# Exploring an antibody interface with a plant Plus3 domain

The target is the Plus3 domain of zinc finger CCCH domain-containing protein 19 from Arabidopsis thaliana.

Target sequence: AVDMHNINLIYLRRSLVEDLLEDSTAFEEKVASAFVRLRISGNQKQDLYRLVQVVGTSKAPEPYKVGKKTTDYVLEILNLDKTEVISIDIISNQDFTEDECKRLKQSIKCGLINRLTVGDIQEKAIALQEVRV

Starting antibody Fv, with each chain numbered sequentially: VH: EVQLVQSGAEVKKPGESLKISCKGSGYTFTVYYIGWVRQMPGKGLEWMGDILPAKSRTTYSEKFKVQVTISADKSISTAYLQWSSLKASDTAMYYCAREGLNPKTMISISLAYWGQGTLVTVSS VL: DIVMTQTPLSLSVTPGQPASISCRSSQSLVDLLGNNELHWYLQKPGQSPQLLIYKASNRFSGVPDRFSGSGSGTDFTLKISRVEAEDVGVYYCSQDVRTPTTFGQGTKVEIK

Here is the predicted structure of the unmutated complex.
Amino acid sequence: AVDMHNINLIYLRRSLVEDLLEDSTAFEEKVASAFVRLRISGNQKQDLYRLVQVVGTSKAPEPYKVGKKTTDYVLEILNLDKTEVISIDIISNQDFTEDECKRLKQSIKCGLINRLTVGDIQEKAIALQEVRV
Amino acid sequence: EVQLVQSGAEVKKPGESLKISCKGSGYTFTVYYIGWVRQMPGKGLEWMGDILPAKSRTTYSEKFKVQVTISADKSISTAYLQWSSLKASDTAMYYCAREGLNPKTMISISLAYWGQGTLVTVSS
Amino acid sequence: DIVMTQTPLSLSVTPGQPASISCRSSQSLVDLLGNNELHWYLQKPGQSPQLLIYKASNRFSGVPDRFSGSGSGTDFTLKISRVEAEDVGVYYCSQDVRTPTTFGQGTKVEIK
Repeated sequence: AVDMHNINLIYLRRSLVEDLLEDSTAFEEKVASAFVRLRISGNQKQDLYRLVQVVGTSKAPEPYKVGKKTTDYVLEILNLDKTEVISIDIISNQDFTEDECKRLKQSIKCGLINRLTVGDIQEKAIALQEVRV
Repeated sequence: EVQLVQSGAEVKKPGESLKISCKGSGYTFTVYYIGWVRQMPGKGLEWMGDILPAKSRTTYSEKFKVQVTISADKSISTAYLQWSSLKASDTAMYYCAREGLNPKTMISISLAYWGQGTLVTVSS
Repeated sequence: DIVMTQTPLSLSVTPGQPASISCRSSQSLVDLLGNNELHWYLQKPGQSPQLLIYKASNRFSGVPDRFSGSGSGTDFTLKISRVEAEDVGVYYCSQDVRTPTTFGQGTKVEIK
């Protein structure tokens, strides 16, 4: 079920993604199917954020800095039926809100995002627990 | 400077095969989607499909899915559009185009850079 | 497929006067990130298409500020504040919020 607790288990703040970069051999596997939080761009309204699902990784044209680290990885995110890339440094390092989680739940219910099973969440949560220490 | 240079005009007969090319330069070829757009004589633009060369990930418009093959050769920074058996109705101008990305966020801008086009004429 | 409908299909404009082109989509063009994935292209006579406006209202690099885009959801407008001779050609709107990417029929802009 999509709720605050379950999504939090598979939510990646920017700092956690930075930590995952240290083990490049498992990076894509660890971030795939997890969620990140992005600020809505091009909007003159107040700052709003969306939870989006990471579906993989790609390589950037040039290495770039994320915090004190340098990487050439970018995240692939699912935007409706399209895969788009984003740099890691633009994802949020703050917790998501209940309203943001409710919006994700509604998007899944409306068929805009694929359904998440309890089993899918549990598998990803276990995989991520190794990093959280 | 980003450039997409397409192969030259082609005159073909129905039933013949054809592979046209789009060579990208001035950027890292493998990390950008390259799309193909058809323009029939006197008509508008039709998106045919695209490819992400790094992953050989292709997406096709259903209209063109059986008609053409999109591919890329990363070693020479070149994307291809290919027919196994041309029809007279394939007579058109074919463009390749690369998406633009916001350099800070990597988020797609749309088809920002276009090749010069390849005119394909198929007639008896 | 999302159908993109442009009006008018042809426009004859006195130099220096404004022009406006409408684009309507059969479905909302708003993606999960809140962007209106509506783009405008110009194809000058004998040339390849060139990007003018992306995501409804953002001018692409090198595009003069007399071009502006507006709208959201399903209704969008491209405006040219003062048409110049170099602006003649066919204007297309396009969406890529859903596969396949689709284009409007085009609006031919001429100088009278």

Every structure and every effect on binding described here is computed, and none is measured.

## 1. Heavy L52Q

Heavy L52Q, in CDR-H2, improves predicted binding and becomes the reference, the design that subsequent variants build on and are compared with. The leucine only grazes target E76, and the glutamine just reaches target S58. An amide may suit these polar neighbors better than a hydrocarbon does, but such faint contacts do not establish a cause.

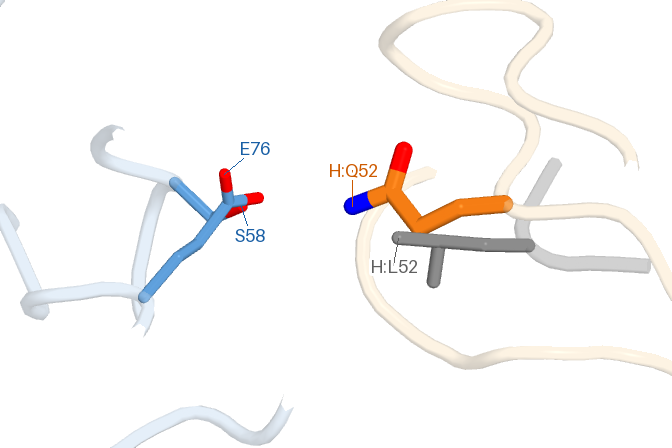
Heavy L52Q beside target S58 and E76, with the old side chain in gray, the new one in orange and target residues in blue. The close-ups each come from a single predicted structure, whose polar contacts are dashed; some don't hold up in repeat predictions, and the text doesn't count them.

## 2. Light V97Y

Light V97Y, in CDR-L3, is strongly disfavored by the calculation. The valine sits at the edge of contact with target N79, L80, D81 and K82. With tyrosine, the antibody cannot be placed reliably, perhaps because the ring needs more room than this turn of the target leaves. Valine stays.

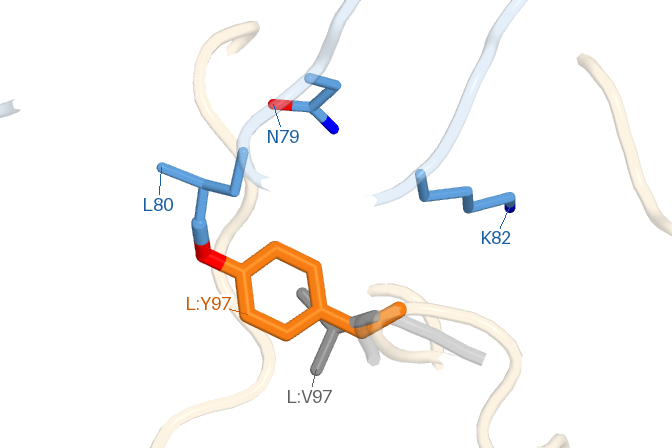
Light V97Y with target N79, L80 and K82.

## 3. Heavy K55H and T105M, light E37N

Combining heavy K55H (CDR-H2), heavy T105M (CDR-H3) and light E37N (CDR-L1) leaves predicted binding essentially unchanged, so the reference stands.

Histidine gives up the lysine's salt bridges to target E28 and E76 and its hydrogen bond to the target T57 backbone. Methionine still lies against target I90, but the backbone bonds to target S87 disappear. Asparagine removes a negative charge near target E84 and hydrogen-bonds to target K82.

Elsewhere, heavy I107 and S108 gain backbone bonds to target V85 and E84, respectively, while the losses include the salt bridge from heavy R57 to target E76. The gains and losses plausibly cancel.

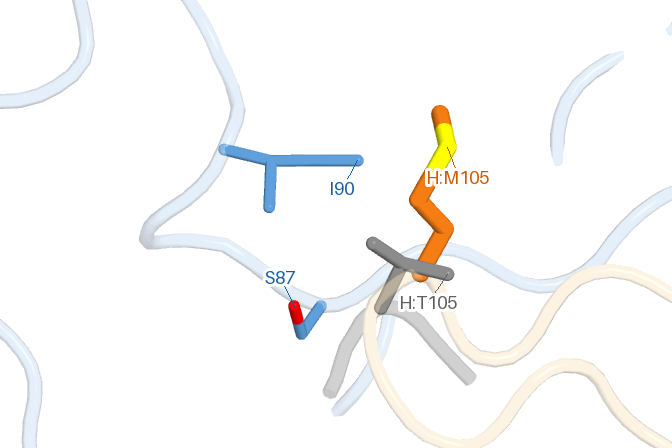
Heavy T105M with target S87 and I90.

## 4. Heavy T105S, light D31N and T99A

The variant with heavy T105S, light D31N and light T99A comes out far behind in the prediction and is dropped. In the reference, heavy T105 touches target I90 and bonds through its backbone to target S87. Light D31 (CDR-L1) hydrogen-bonds to target N79, and light T99 (CDR-L3) makes a backbone bond to target D81. The substitutions look mild, yet together they yield no dependable structure, and their effects cannot be separated.

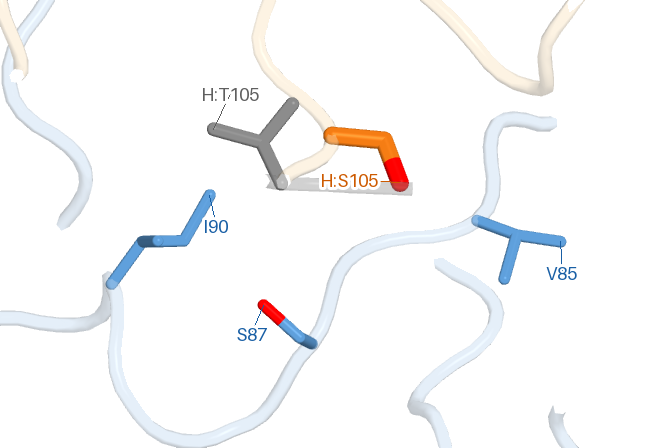
Heavy T105S with target V85, S87 and I90.

## 5. Heavy V31W, light L32M and N35Q

Heavy V31W in CDR-H1, together with light L32M and N35Q in CDR-L1, is expected to reduce affinity and is not kept.

Tryptophan extends the valine's contact with target K59 and P61 to target S58, A60, V74 and V85. Methionine retains most of the leucine's partners but loses target R50, while glutamine preserves the hydrogen bond to target S41. Other contacts appear, including a salt bridge from heavy E99 to target K82, but heavy K55 and T105 lose their bonds to the backbone of target T57 and S87. The broader footprint may come at the expense of backbone alignment.

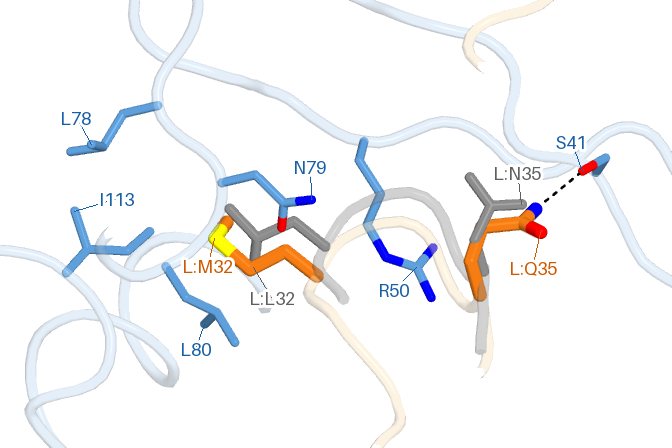
Light L32M and N35Q with target S41, R50, L78, N79, L80 and I113.

## 6. Heavy M106L, light L33T and T99K

Heavy M106L, light L33T and light T99K together reduce predicted binding sharply, and the reference holds. There, heavy M106 (CDR-H3) rests against target V74, I86 and S87. Light L33 (CDR-L1) meets target L38 and pairs backbones with target S41, while light T99 bonds to target D81. Altering those hydrophobic side chains could spoil the fit, but the variant's placement is too uncertain to tell.

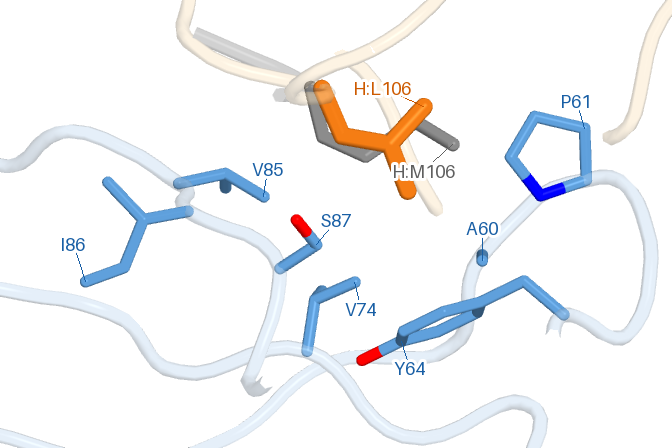
Heavy M106L with target A60, P61, Y64, V74, V85, I86 and S87.

## 7. Heavy T105E

On its own, heavy T105E is computed to be highly unfavorable, so threonine remains. No trustworthy arrangement replaces its contacts with target S87 and I90. Since methionine is tolerated here within variant 3, length alone seems an unlikely explanation. A charge beside the nonpolar target I90 is a more plausible problem.

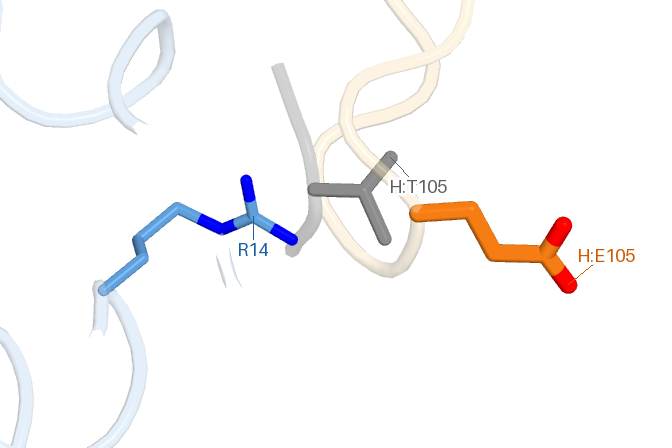
Heavy T105E with target R14, the old binder overlaid on the new pose.

## 8. Heavy T28M and Y33A, light D31T

Heavy T28M and Y33A, both in CDR-H1, combined with light D31T, are heavily disfavored by the calculation and are discarded. The original heavy residues only brush target P61 and T83, respectively, whereas light D31 hydrogen-bonds to target N79. Disturbing that bond is one possible cause, and removing an aromatic ring that may support the loops is another. No reliable complex emerges to distinguish them.

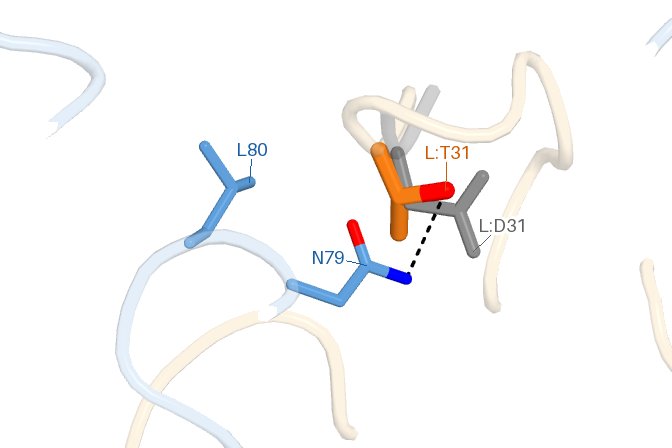
Light D31T with target N79 and L80.

## 9. Heavy Q52F and I107M, light T99S

With heavy Q52F, heavy I107M and light T99S, predicted binding improves, and all three enter the reference.

Phenylalanine settles against target S58, which glutamine scarcely reaches. Methionine, in CDR-H3, keeps the isoleucine's contact with target I86, and serine keeps the backbone bond to target D81. Closer packing by the ring is the most visible difference, although none of the substitutions is tested alone.

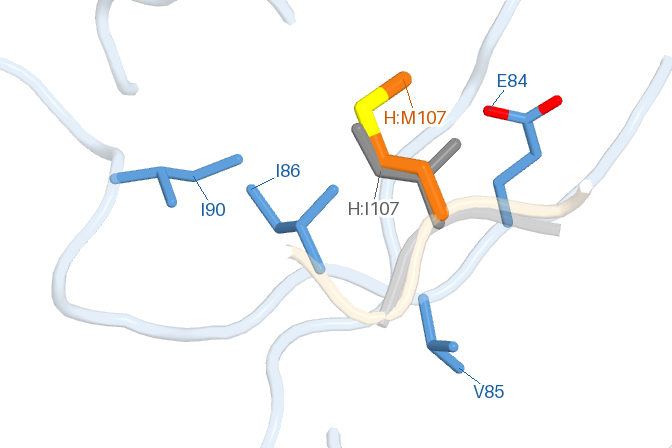
Heavy I107M with target E84, V85, I86 and I90.

## 10. Light D31A

Light D31A is expected to reduce affinity greatly and is not adopted. Alanine removes a possible repulsion from target E84, but its methyl group cannot replace the aspartate's hydrogen bond to target N79, and the modelled complex becomes unreliable. That interaction, or the loop shape the aspartate supports, apparently outweighs the charge penalty. Variants 4 and 8, which also replace this residue, fit that reading.

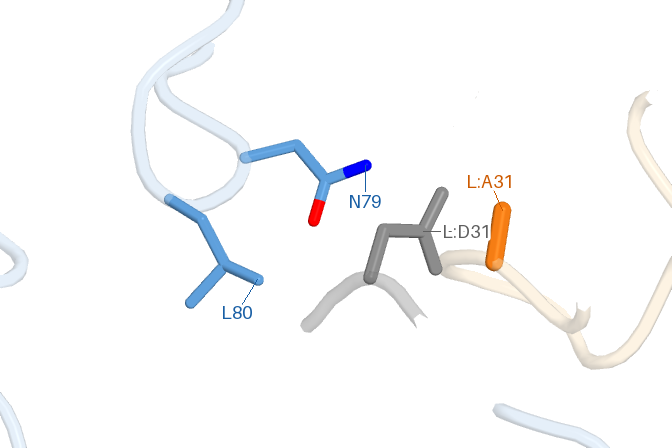
Light D31A with target N79 and L80.

## 11. Heavy F52Y, light G34E and T101Q

Heavy F52Y with light G34E (CDR-L1) and T101Q (CDR-L3) comes out about level in the prediction, leaving the reference in place.

Tyrosine adds a hydrogen bond to target S58. Where glycine skims target I40 and S41, glutamate lies against I40 and forms salt bridges with target R50 and R103. Light position 101 has no persistent target contact either way. Heavy M106 shifts from target I86 toward A60 and Y64, and light L32 loses target R50, which may offset the additions.

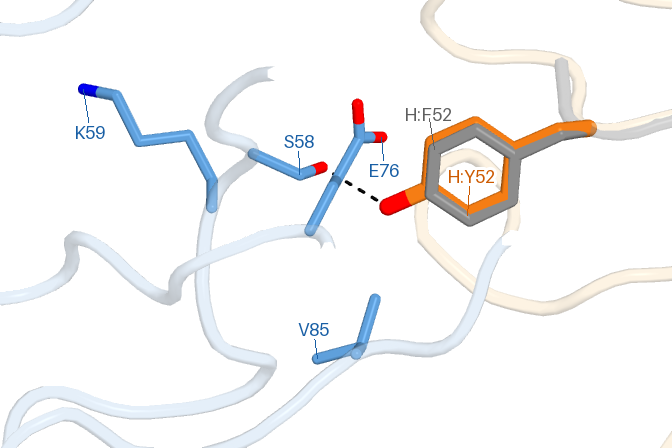
Heavy F52Y with target S58, K59, E76 and V85.

## 12. Heavy S108P, light G34E and E37D

The combination of heavy S108P (CDR-H3) with light G34E and E37D is computed to be very unfavorable and is set aside. In the reference, heavy S108 has no lasting target contact, light G34 hardly reaches the target, and light E37 lies near the like-charged target E84. The variant has no credible placement. Light G34E is tolerated in variant 11, so suspicion falls on the other two substitutions.

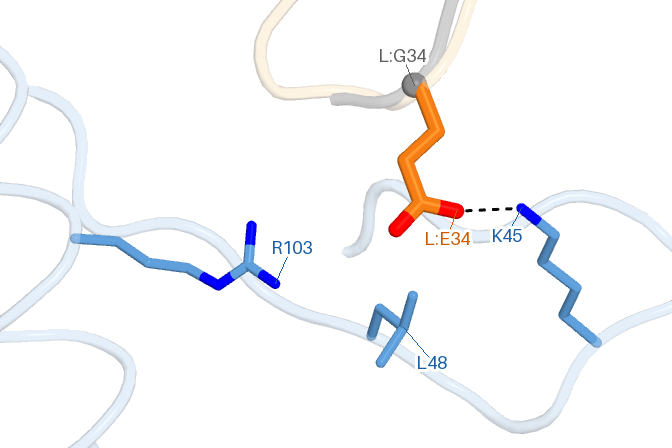
Light G34E with target K45, L48 and R103, the old binder overlaid on the new pose.

## 13. Heavy S108P

Heavy S108P alone falls far behind in the prediction, so serine stays. The complex is again poorly defined, and this substitution could by itself account for variant 12. Because the serine does not steadily touch the target, the likely cause is loop geometry: proline restricts the backbone and removes its amide hydrogen, right next to the contacting stretch of CDR-H3.

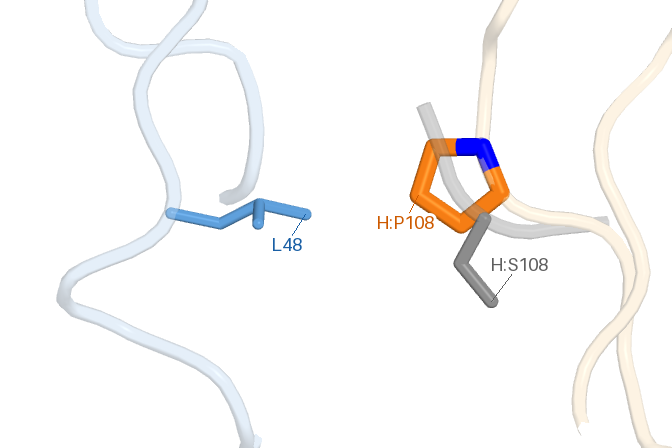
Heavy S108P with target L48, the old binder overlaid on the new pose.

## 14. Heavy F52Y and G100D, light G34E

Heavy F52Y, heavy G100D (CDR-H3) and light G34E are together expected to enhance affinity, and this variant becomes the reference.

Tyrosine again adds a hydrogen bond to the ring's contact with target S58. Glutamate reaches past the glycine's faint contacts to rest on target I40 and pair with target R50. Heavy L101 gains target P61, while heavy M106 loses target I86.

Heavy position 100 has no steady target contact before or after. Aspartate might influence the loop's shape, but variant 11 also differs by light T101Q, so the comparison does not isolate it.

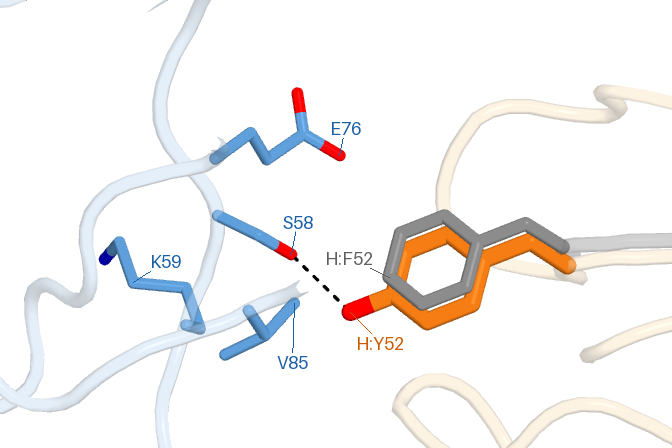
Heavy F52Y alongside target S58, K59, E76 and V85.

## What the predictions favor

Variant 14 is the best design overall, far ahead of the start in predicted binding. It carries heavy L52Y, G100D and I107M, and light G34E and T99S, and its interface is modelled with confidence.

Final sequence: VH: EVQLVQSGAEVKKPGESLKISCKGSGYTFTVYYIGWVRQMPGKGLEWMGDIYPAKSRTTYSEKFKVQVTISADKSISTAYLQWSSLKASDTAMYYCAREDLNPKTMMSISLAYWGQGTLVTVSS VL: DIVMTQTPLSLSVTPGQPASISCRSSQSLVDLLENNELHWYLQKPGQSPQLLIYKASNRFSGVPDRFSGSGSGTDFTLKISRVEAEDVGVYYCSQDVRSPTTFGQGTKVEIK

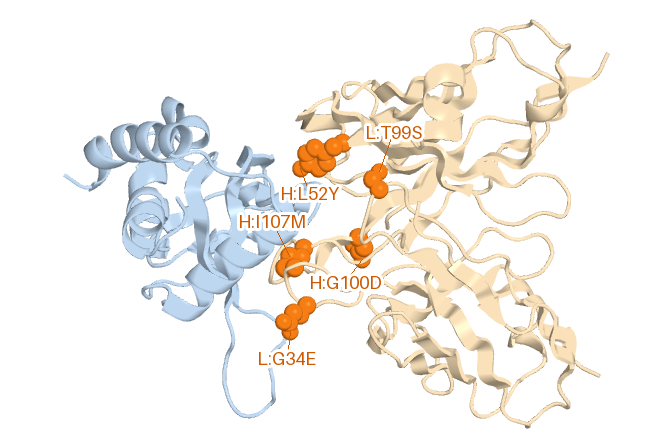
The final complex, with the target in pale blue, the binder in pale orange and side chains that differ from the start as orange spheres.

On the heavy chain, the predictions favor a CDR-H3 that bonds through its backbone to target S87 and offers uncharged side chains at 105 to 107 to target V74, I86 and I90. Heavy V31, Y32 and L101 cover target P61. Positive charges at heavy 55 and 57 complement target E76, and the leading combinations put an aromatic ring at heavy 52 against target S58.

On the light chain, they favor aspartate at 31 for target N79, and leucines at 32 and 33 for target L80, I113 and L38. Glutamate at light 34 suits target R50, although its own contribution is unproven. CDR-L3 holds target D81 and K82 through backbone bonds.

The clearest things to avoid, by these calculations, are a bulky ring at light 97, a negative charge at heavy 105, proline at heavy 108 and loss of light D31. Extra contacts alone do not ensure better predicted binding: the favored variants keep the existing backbone bonds intact.